# Reading an Acidic Loop and Its Neighboring Helix: Notes on One Antibody Design

The most distinctive feature of this site is an aspartate on an exposed loop, followed directly by a glycine. The target was a phage tail assembly protein from Alteromonadales, and the binder was an antibody Fv made of VH and VL. All structures here were modelled, and every change in binding was a computer's estimate from predicted interfaces, not a measurement.

Target sequence: MTEIIKLTFPVTVDGHEYAELNMRRPKVRDRLMVDKADISESESEIRYFSHLCEVSPDIIEELDWSDFVKLREALQAFLVSRPSV

Starting design, VH and VL: VH: DVQLQESGPSLVKPSQTLSLTCSVTGDSITRYWWSWIRKFPGNRLEYMGYVNDDGDTYYNPSLKSRISITRDTSKNQYYLDLNSVTTEDTATYYCANRHLDYWGQGTLVTVSA VL: DIVLTQSPATLSVTPGNSVSLSCRASQSILFLLHWYQQKSHESPRLLIKFTNTLESGIPSRFSGSGSGTDFTLSINSVETEDFGMYFCQQGDTSLFTFGGGTKLEIK

Here is the predicted structure of the unmutated complex.
């Protein structure tokens, strides 16, 4: 299961253009692998989204902040979604 | 098709500056991020740094005091300057894009008295 | 720096047999591991990106697997054109690092 995040500000990095990202549903393993690295929380978040969206960290680093916030919201929806009525 | 070619001196004396040029053909350098990589005798590869599409740079911390990567978009070229070289800087130098799917042919630079 | 350890250093094989090359990272790099081939007097050539995605034009006898810290490049039915050096590279940090290489040679 994946969530499509449409980018208001498409990014082009190293000749690769992205107008959307596809975030897969995270597993506990995904979090543990990122948490084992000795890096800042910001760097951990970039690696986490890079992993879940299956793109280079360079793409995540070049996102407009408003689009990066969409990634946070999509992740939160996976982790804390209420059951549908 | 993007093609890269390194050029510059093959012999540099200790304490001098090693200066290389990467000439890019087939596309504008403004579309890509551009790297320098070197391979030492004994097959050890080292990533040196990049210049991105805005002209901002990233440098390997081990080289940061000695390295400069610049570009000239009008010539479709980018450059490596490595200051204060020693014999330990003897290597084959490659230009490549950031994601390392395009490489130049490499140029051997020997640092010797 | 993230250290990548490749093993074995040299692998001798008769054409037609299959081989596996190992790359181990000093810390988790998730799936951000890439494989290159370098033949004598040539530049490195990207074979596999993101652990298991074959680059365009690379024969299907090449495959990759792994995650986290342990990664494998497999070559099914080695051909004479496959002999040379193989390097892994991590793309998880701004500073890319490479393994020390595995030499694949004819037995």
């Amino acid at each position: 299961m994946t969530e499509i995040i449409k980018l208001t500000f498409p990014v082009t990095v190293d000749g690769h253009e992205y107008a959307e990202l596809n975030m897969r549903r995270p597993k506990v393993r995904d979090r543990l692998m990122v948490d084992k690295a000795d890096i800042s929380e910001s760097e951990s978040e970039i690696r986490y989204f890079s992993h879940l969206c299956e793109v280079s960290p360079d793409i995540i680093e070049e996102l407009d902040w408003s689009d990066f916030v969409k990634l946070r919201e999509a992740l939160q929806a996976f982790l804390v979604s209420r059951p549908s009525v | 098709d993007v093609q890269l070619q390194e050029s510059g001196p093959s012999l540099v004396k200790p304490s001098q500056t090693l200066s290389l040029t990467c000439s890019v053909t087939g596309d504008s350098i403004t579309r890509y991020w551009w790297s320098w990589i070197r391979k030492f005798p004994g097959n050890r590869l080292e990533y040196m740094g990049y210049v991105n599409d805005d002209g901002d740079t990233y440098y390997n911390p081990s080289l940061k005091s000695r390295i400069s990567i610049t570009r000239d978009t009008s010539k479709n070229q980018y450059y490596l300057d490595l200051n204060s070289v020693t014999t330990e800087d003897t290597a084959t130098y490659y230009c490549a894009n950031r994601h390392l799917d395009y490489w130049g042919q490499g140029t051997l630079v020997t640092v010797s008295a | 720096d993230i250290v990548l350890t490749q093993s074995p250093a040299t692998l001798s094989v008769t054409p037609g047999n299959s081989v596996s090359l190992s790359c181990r990272a000093s810390q988790s790099i998730l799936f951000l591991l890439h494989w290159y081939q370098q033949k004598s007097h040539e530049s490195p050539r990207l074979l596999i990106k993101f652990t298991n995605t074959l680059e365009s034009g690379i024969p299907s006898r090449f495959s990759g697997s792994g995650s986290g810290t342990d990664f494998t490049l497999s070559i099914n039915s080695v051909e004479t054109e496959d002999f040379g050096m193989y390097f892994c590279q991590q793309g998880d940090t701004s500073l890319f690092t490479f393994g020390g290489g595995t030499k694949l040679e004819i037995k």

Residues are numbered sequentially along each chain as shown. In the starting model, VH gathered around target D14 and G15 and reached the acids D58 and E62. VL covered a helical face that included M33, V34, R47 and H51. Each round below was compared with the reference, meaning the best design so far.

## Round 1: VH Y to N at position 32, VL F to L at position 31

Predicted binding change for this pair of replacements: a large decrease. The reference remained the starting design. There, VH Y32 in CDR-H1 lay against target D14 and G15, while VL F31 in CDR-L1 covered S50, H51 and E54. The variant had no reliably modelled placement, so its new contacts could not be read. Losing two aromatic rings at once probably hurt, but the pair could not be separated.

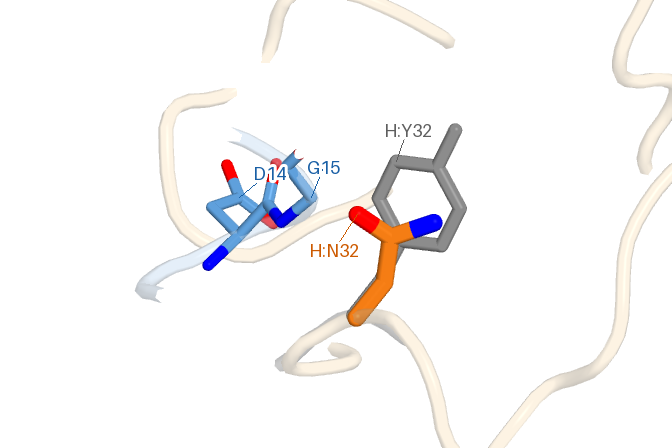
VH Y to N at position 32, with the old side chain gray, the new one orange, and target residues D14 and G15 blue. The close-ups each come from a single predicted structure, whose polar contacts are dashed; a bond that most other predictions lack is treated as absent in the text.

## Round 2: VH R to A at position 31

The binder was altered by R to A at position 31 of VH, in CDR-H1. Its predicted grip on the target was thereby kept about as it was, and the reference did not change. R31 had met target G15 through a hydrogen bond between the two backbones, and A31 kept that bond. The likely reason is simple: a contact made by the backbone can survive the loss of a side chain.

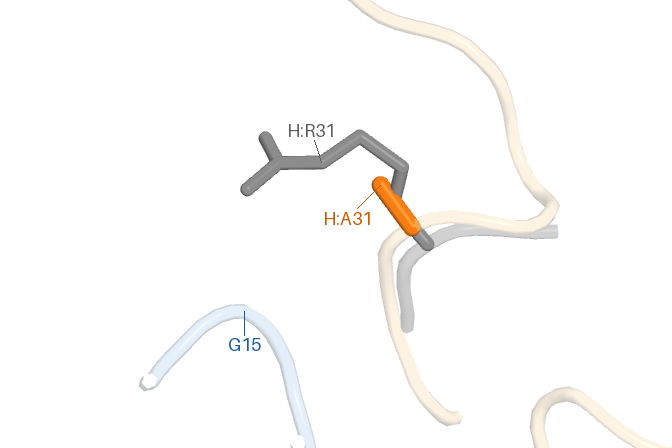
VH R to A at position 31, shown with target residue G15.

## Round 3: VH R to L at position 98, VL T to A at position 51

Together, these replacements may have rendered the binder less potent than the reference, by a plain margin in the prediction. The starting design was kept. VH R98, in CDR-H3, had packed on target D14 and D58 and formed a salt bridge with D58. VL T51, in CDR-L2, had no steady contact. No dependable pose emerged for the variant. Leucine cannot pair with an acid, which may explain the loss, though the two edits were never tested apart.

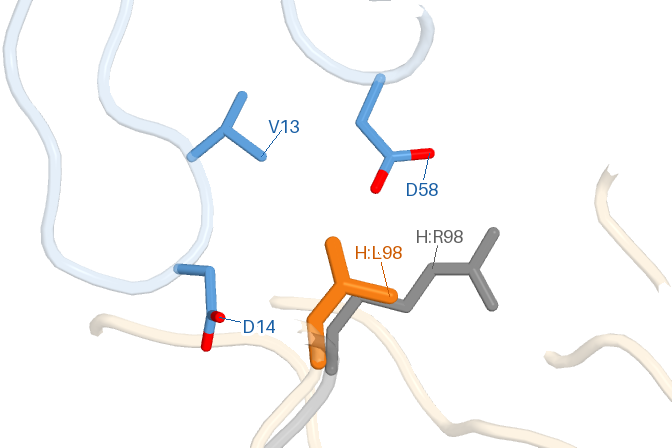
VH R to L at position 98, with the variant laid onto the earlier design's pose and target residues V13, D14 and D58 drawn.

## Round 4: VH W to N at position 33

Introduced into this binder, W to N at position 33 of VH was predicted to be a large setback for binding, so the reference stood. W33, in CDR-H1, had packed on target V13, D58 and E62, and its backbone had hydrogen-bonded to D14. The asparagine variant was not placed with confidence. Since this was a single edit, the loss belongs to position 33, and the missing large aromatic surface is the probable cause.

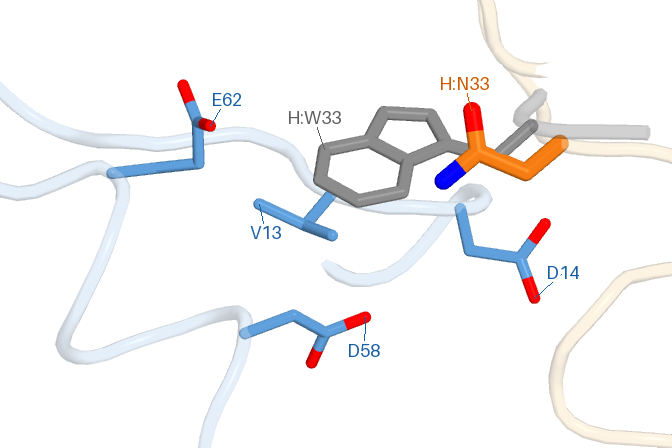
VH W to N at position 33, with target residues V13, D14, D58 and E62.

## Round 5: VL D to V at position 92

After D to V at position 92 of VL, the binder was predicted to show a large gain in affinity over the reference, and it became the new reference. D92, in CDR-L3, had packed on target R47 and formed a salt bridge with it. V92 kept the packing but gave up the salt bridge, and VL S28 also lost its backbone hydrogen bond to R47. The contact list therefore does not explain the gain. Perhaps an uncharged side chain was easier to bury here.

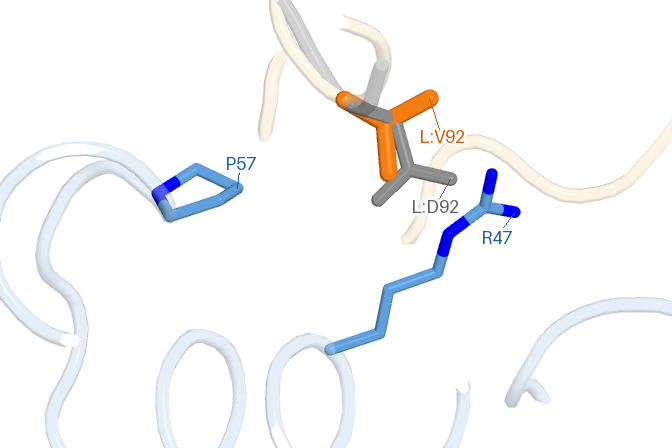
VL D to V at position 92, with target residues R47 and P57.

## Round 6: VH D to S at position 53, VL S to K at position 94

Predicted binding change for this pair: an increase, of plain size. The design carrying both replacements became the reference. VH D53, in CDR-H2, had sat near target E62, acid beside acid, and S53 removed that clash of charge. VL S94, in CDR-L3, had touched nothing steadily, whereas K94 formed a salt bridge with E61. Elsewhere, the side chain of VH R31 gained a hydrogen bond to the backbone of G15, and VL Q27 gained one to K36. Both edits made the binder less negative opposite acidic residues, which probably helped, but their shares are unknown.

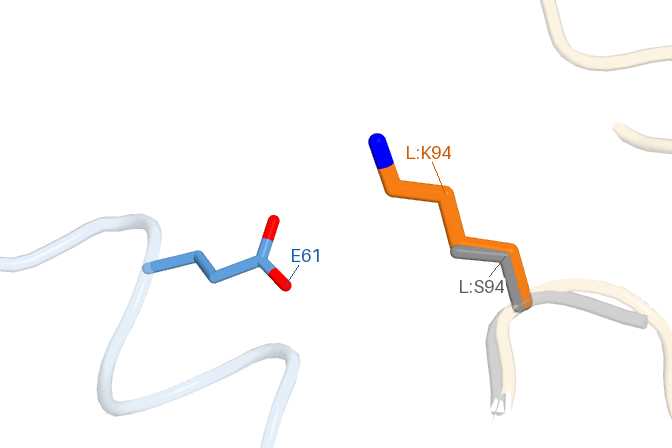
VL S to K at position 94, with target residue E61.

## Round 7: VL F to L at position 31

The binder was altered by F to L at position 31 of VL, this time alone. Its predicted grip was thereby left about the same, and the edit was not carried forward. F31 had packed on target H51, E54 and V55, and L31 kept only H51. The shared greasy character of the two side chains may be enough at this spot.

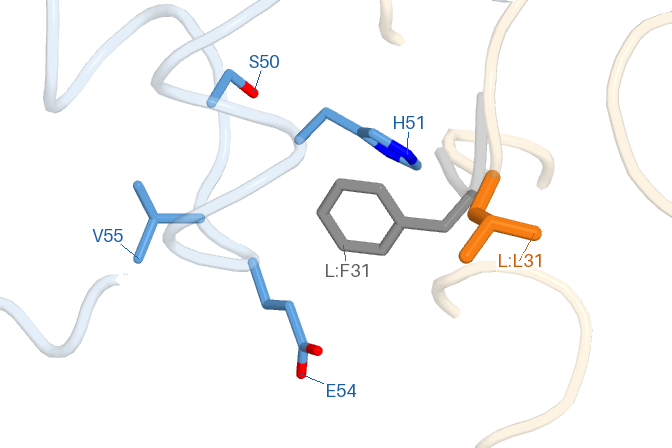
VL F to L at position 31, with target residues S50, H51, E54 and V55.

## Round 8: VH Y to N at position 32, VL S to F at position 28

These replacements may have rendered the binder much less potent than the reference, according to the model, so the reference was retained. VH N32 still packed on D14, and its side chain hydrogen-bonded to the backbone of G15, but the ring was gone. VL S28, whose side chain had bonded to the backbone of M33, became F28 and packed on K36 and A37. The hydrogen bonds from VH R31 to G15 and from VL Q27 to K36 disappeared. The lost tyrosine ring is a plausible cause, but F28 may share the blame.

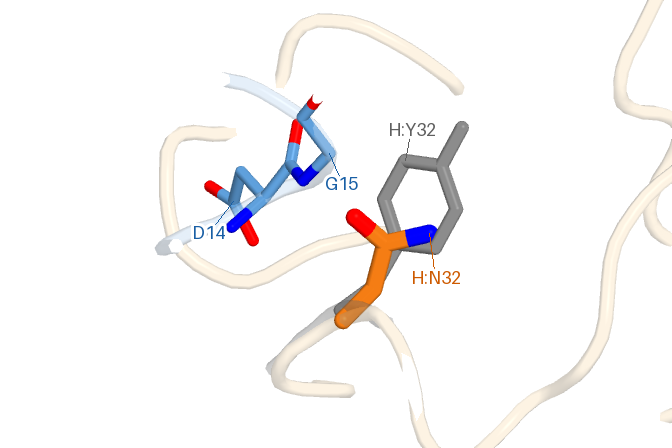
VH Y to N at position 32, with target residues D14 and G15.

## Round 9: VH R to K at position 98

Introduced into this binder, R to K at position 98 of VH was a large predicted setback for binding, and the reference stayed in place. K98 kept the salt bridge with target D58 and the backbone hydrogen bond to D14, and even added packing on D14. What vanished lay elsewhere: the side-chain bond from VH R31 to G15 and the one from VL Q27 to K36. Positive charge alone was evidently not enough; arginine's broader charged group may matter, but the contacts do not settle it.

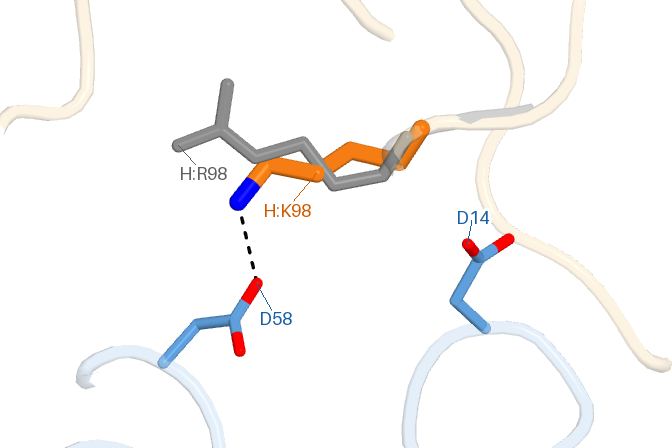
VH R to K at position 98, with target residues D14 and D58.

## Round 10: VL L to Y at position 30, VL F to L at position 31

After this pair of replacements, the binder was predicted to show a plain gain in affinity over the reference, and both edits were carried forward. Y30, in CDR-L1, packed on the same target residues as L30 had: M33, V34, R47 and H51. L31 kept H51 but dropped E54 and V55, which VL F50 now covered. Because F to L at position 31 had been neutral alone against this same reference, the gain most likely depended on Y30, whose larger aromatic side chain may fill the surface better.

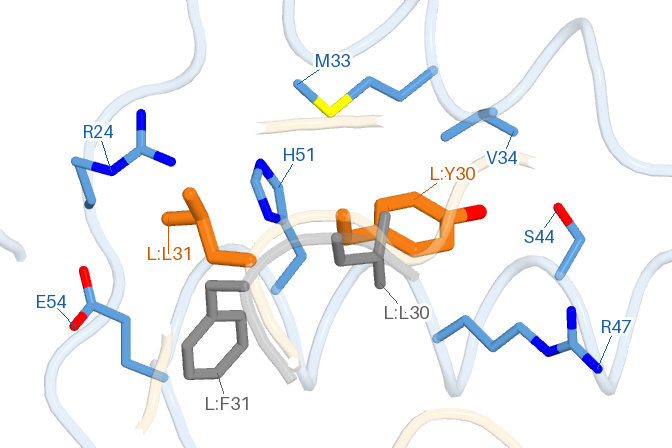
VL L to Y at position 30 and F to L at position 31, with target residues R24, M33, V34, S44, R47, H51 and E54.

## Round 11: VL Y to R at position 30, VL F to L at position 50

Predicted binding change for this pair: a large decrease, leaving the reference untouched. R30 packed on target R24 and H51 and formed a salt bridge with E54, but it also brought positive charge close to R24. L50, in CDR-L2, lost the packing F50 had made on E54 and V55. The whole pose shifted, and VH H99 lost its contacts with S56. Repulsion from R24 may have contributed, though the two edits cannot be separated.

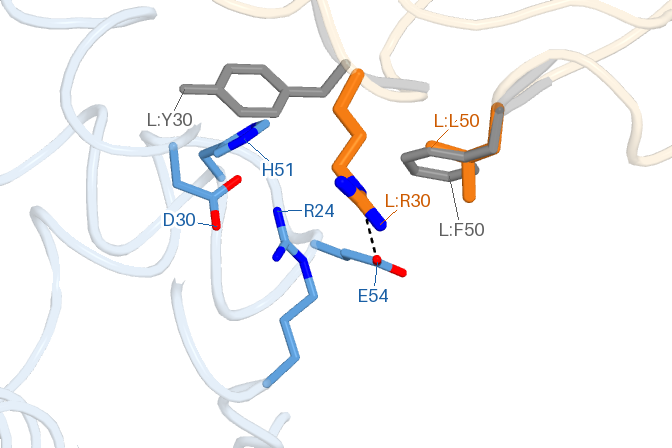
VL Y to R at position 30 and F to L at position 50, with the old binder laid onto the new pose and target residues R24, D30, H51 and E54 drawn.

## Round 12: VH D to A at position 54, VH H to L at position 99

The binder was altered by both replacements. Its predicted grip on the target was thereby loosened, by a plain amount, and the reference held. A54, in CDR-H2, removed a negative charge near target E62. H99, in CDR-H3, had hydrogen-bonded to D14, S56 and D58 and packed on all three; L99 kept only the backbone bond and packing at D14. Losing histidine's polar contacts probably outweighed any relief at position 54, although neither edit was tested alone.

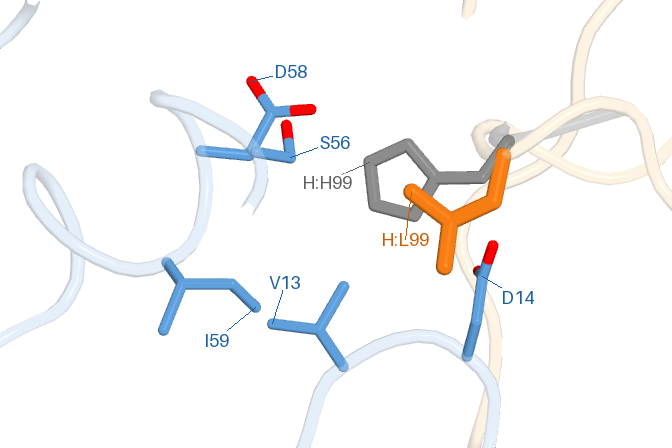
VH H to L at position 99, with target residues V13, D14, S56, D58 and I59.

## Round 13: VH Y to R at position 32, VL F to L at position 50

These replacements may have rendered the binder far less potent than the reference, by the model's estimate, and neither was kept. VH R32 packed on target D14, and its side chain hydrogen-bonded to that residue's backbone, but the packing on G15 was lost. VL L50 kept only a faint contact with E54. A positive charge beside an acid did not rescue the pair, which suggests that the tyrosine's ring mattered more.

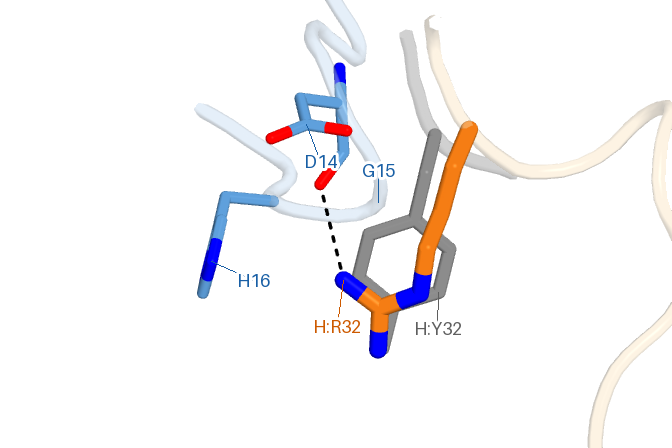
VH Y to R at position 32, with target residues D14, G15 and H16.

## Round 14: VH R to Q at position 98, VL L to F at position 31

Introduced together, these replacements were a large predicted setback for binding, so the reference was unchanged. VH R98 had held its salt bridge with target D58 and a backbone hydrogen bond to D14, and VL L31 had packed on H51. The model offered no trustworthy pose for the variant. Glutamine carries no charge to pair with D58, a likely part of the loss, but the return to F31 came with it.

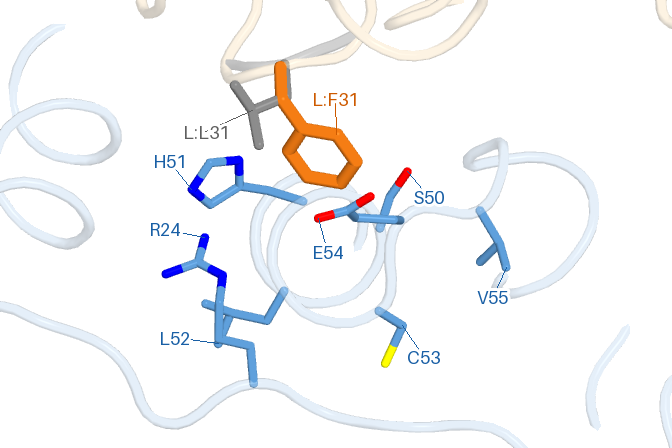
VL L to F at position 31, with the variant laid onto the earlier design's pose and target residues R24, S50, H51, L52, C53, E54 and V55 drawn.

## Round 15: VH Y to E at position 32

After Y to E at position 32 of VH, the binder was predicted to show a large loss in affinity relative to the reference, which was kept. E32 still packed on target D14 and G15, but it set a negative charge beside D14, and the side-chain hydrogen bond from VH R31 to G15 was lost. Here the edit stood alone, so the loss belongs to position 32. Repulsion between acids, added to the missing ring, is the likely reason.

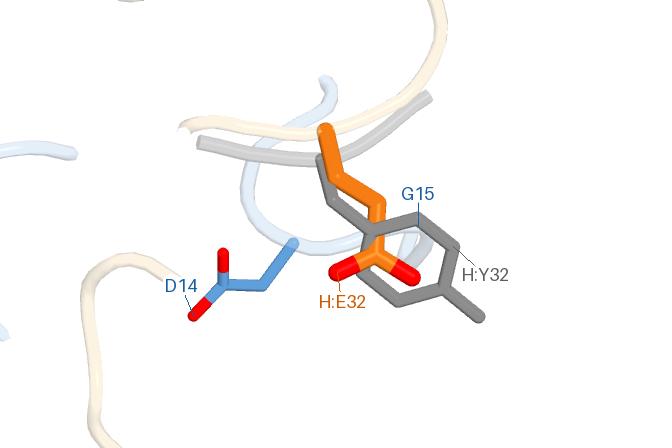
VH Y to E at position 32, with target residues D14 and G15.

## The best design and what this target wanted

The best design was the one from Round 10. It carried S53 in VH and Y30, L31, V92 and K94 in VL, and was predicted to bind far more strongly than the start.

Final design, VH and VL: VH: DVQLQESGPSLVKPSQTLSLTCSVTGDSITRYWWSWIRKFPGNRLEYMGYVNSDGDTYYNPSLKSRISITRDTSKNQYYLDLNSVTTEDTATYYCANRHLDYWGQGTLVTVSA VL: DIVLTQSPATLSVTPGNSVSLSCRASQSIYLLLHWYQQKSHESPRLLIKFTNTLESGIPSRFSGSGSGTDFTLSINSVETEDFGMYFCQQGVTKLFTFGGGTKLEIK

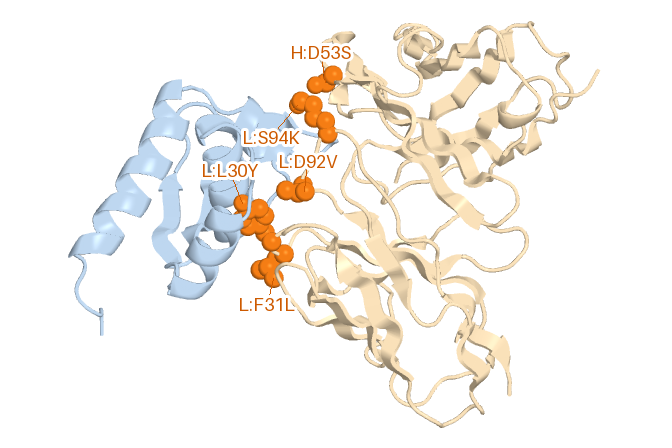
The whole final complex, with the target pale blue, the binder pale orange, and side chains that differ from the start as orange spheres.

The predictions favored a VH that kept its aromatic residues against the D14 and G15 loop. Position 32 wanted tyrosine: asparagine, arginine and glutamate all came out far worse, though only glutamate was tried alone. Position 33 wanted tryptophan, judging by one clear substitution. Position 98 wanted arginine, since even lysine failed by itself while keeping the salt bridge with D58. Position 99 seemed to want histidine, whose polar contacts reached D14, S56 and D58, but that evidence came from a paired edit. At position 31, the side chain looked dispensable in the starting design, and it was not retested after it gained its own bond to G15.

In VL, position 30 favored a large aromatic residue over M33, V34, R47 and H51, and probably disfavored positive charge near R24. Position 31 tolerated either phenylalanine or leucine. Position 50 may want its phenylalanine, though leucine there was only tried alongside other edits. Position 92 favored a small greasy residue over an acid, even beside R47.

Around the target's acids D14, E61 and E62, the predictions advised against adding negative charge and lent some support to a lysine at VL position 94. The broader lesson is that charge matching alone was a poor guide: a salt bridge was lost in one large predicted gain and kept in one large predicted loss.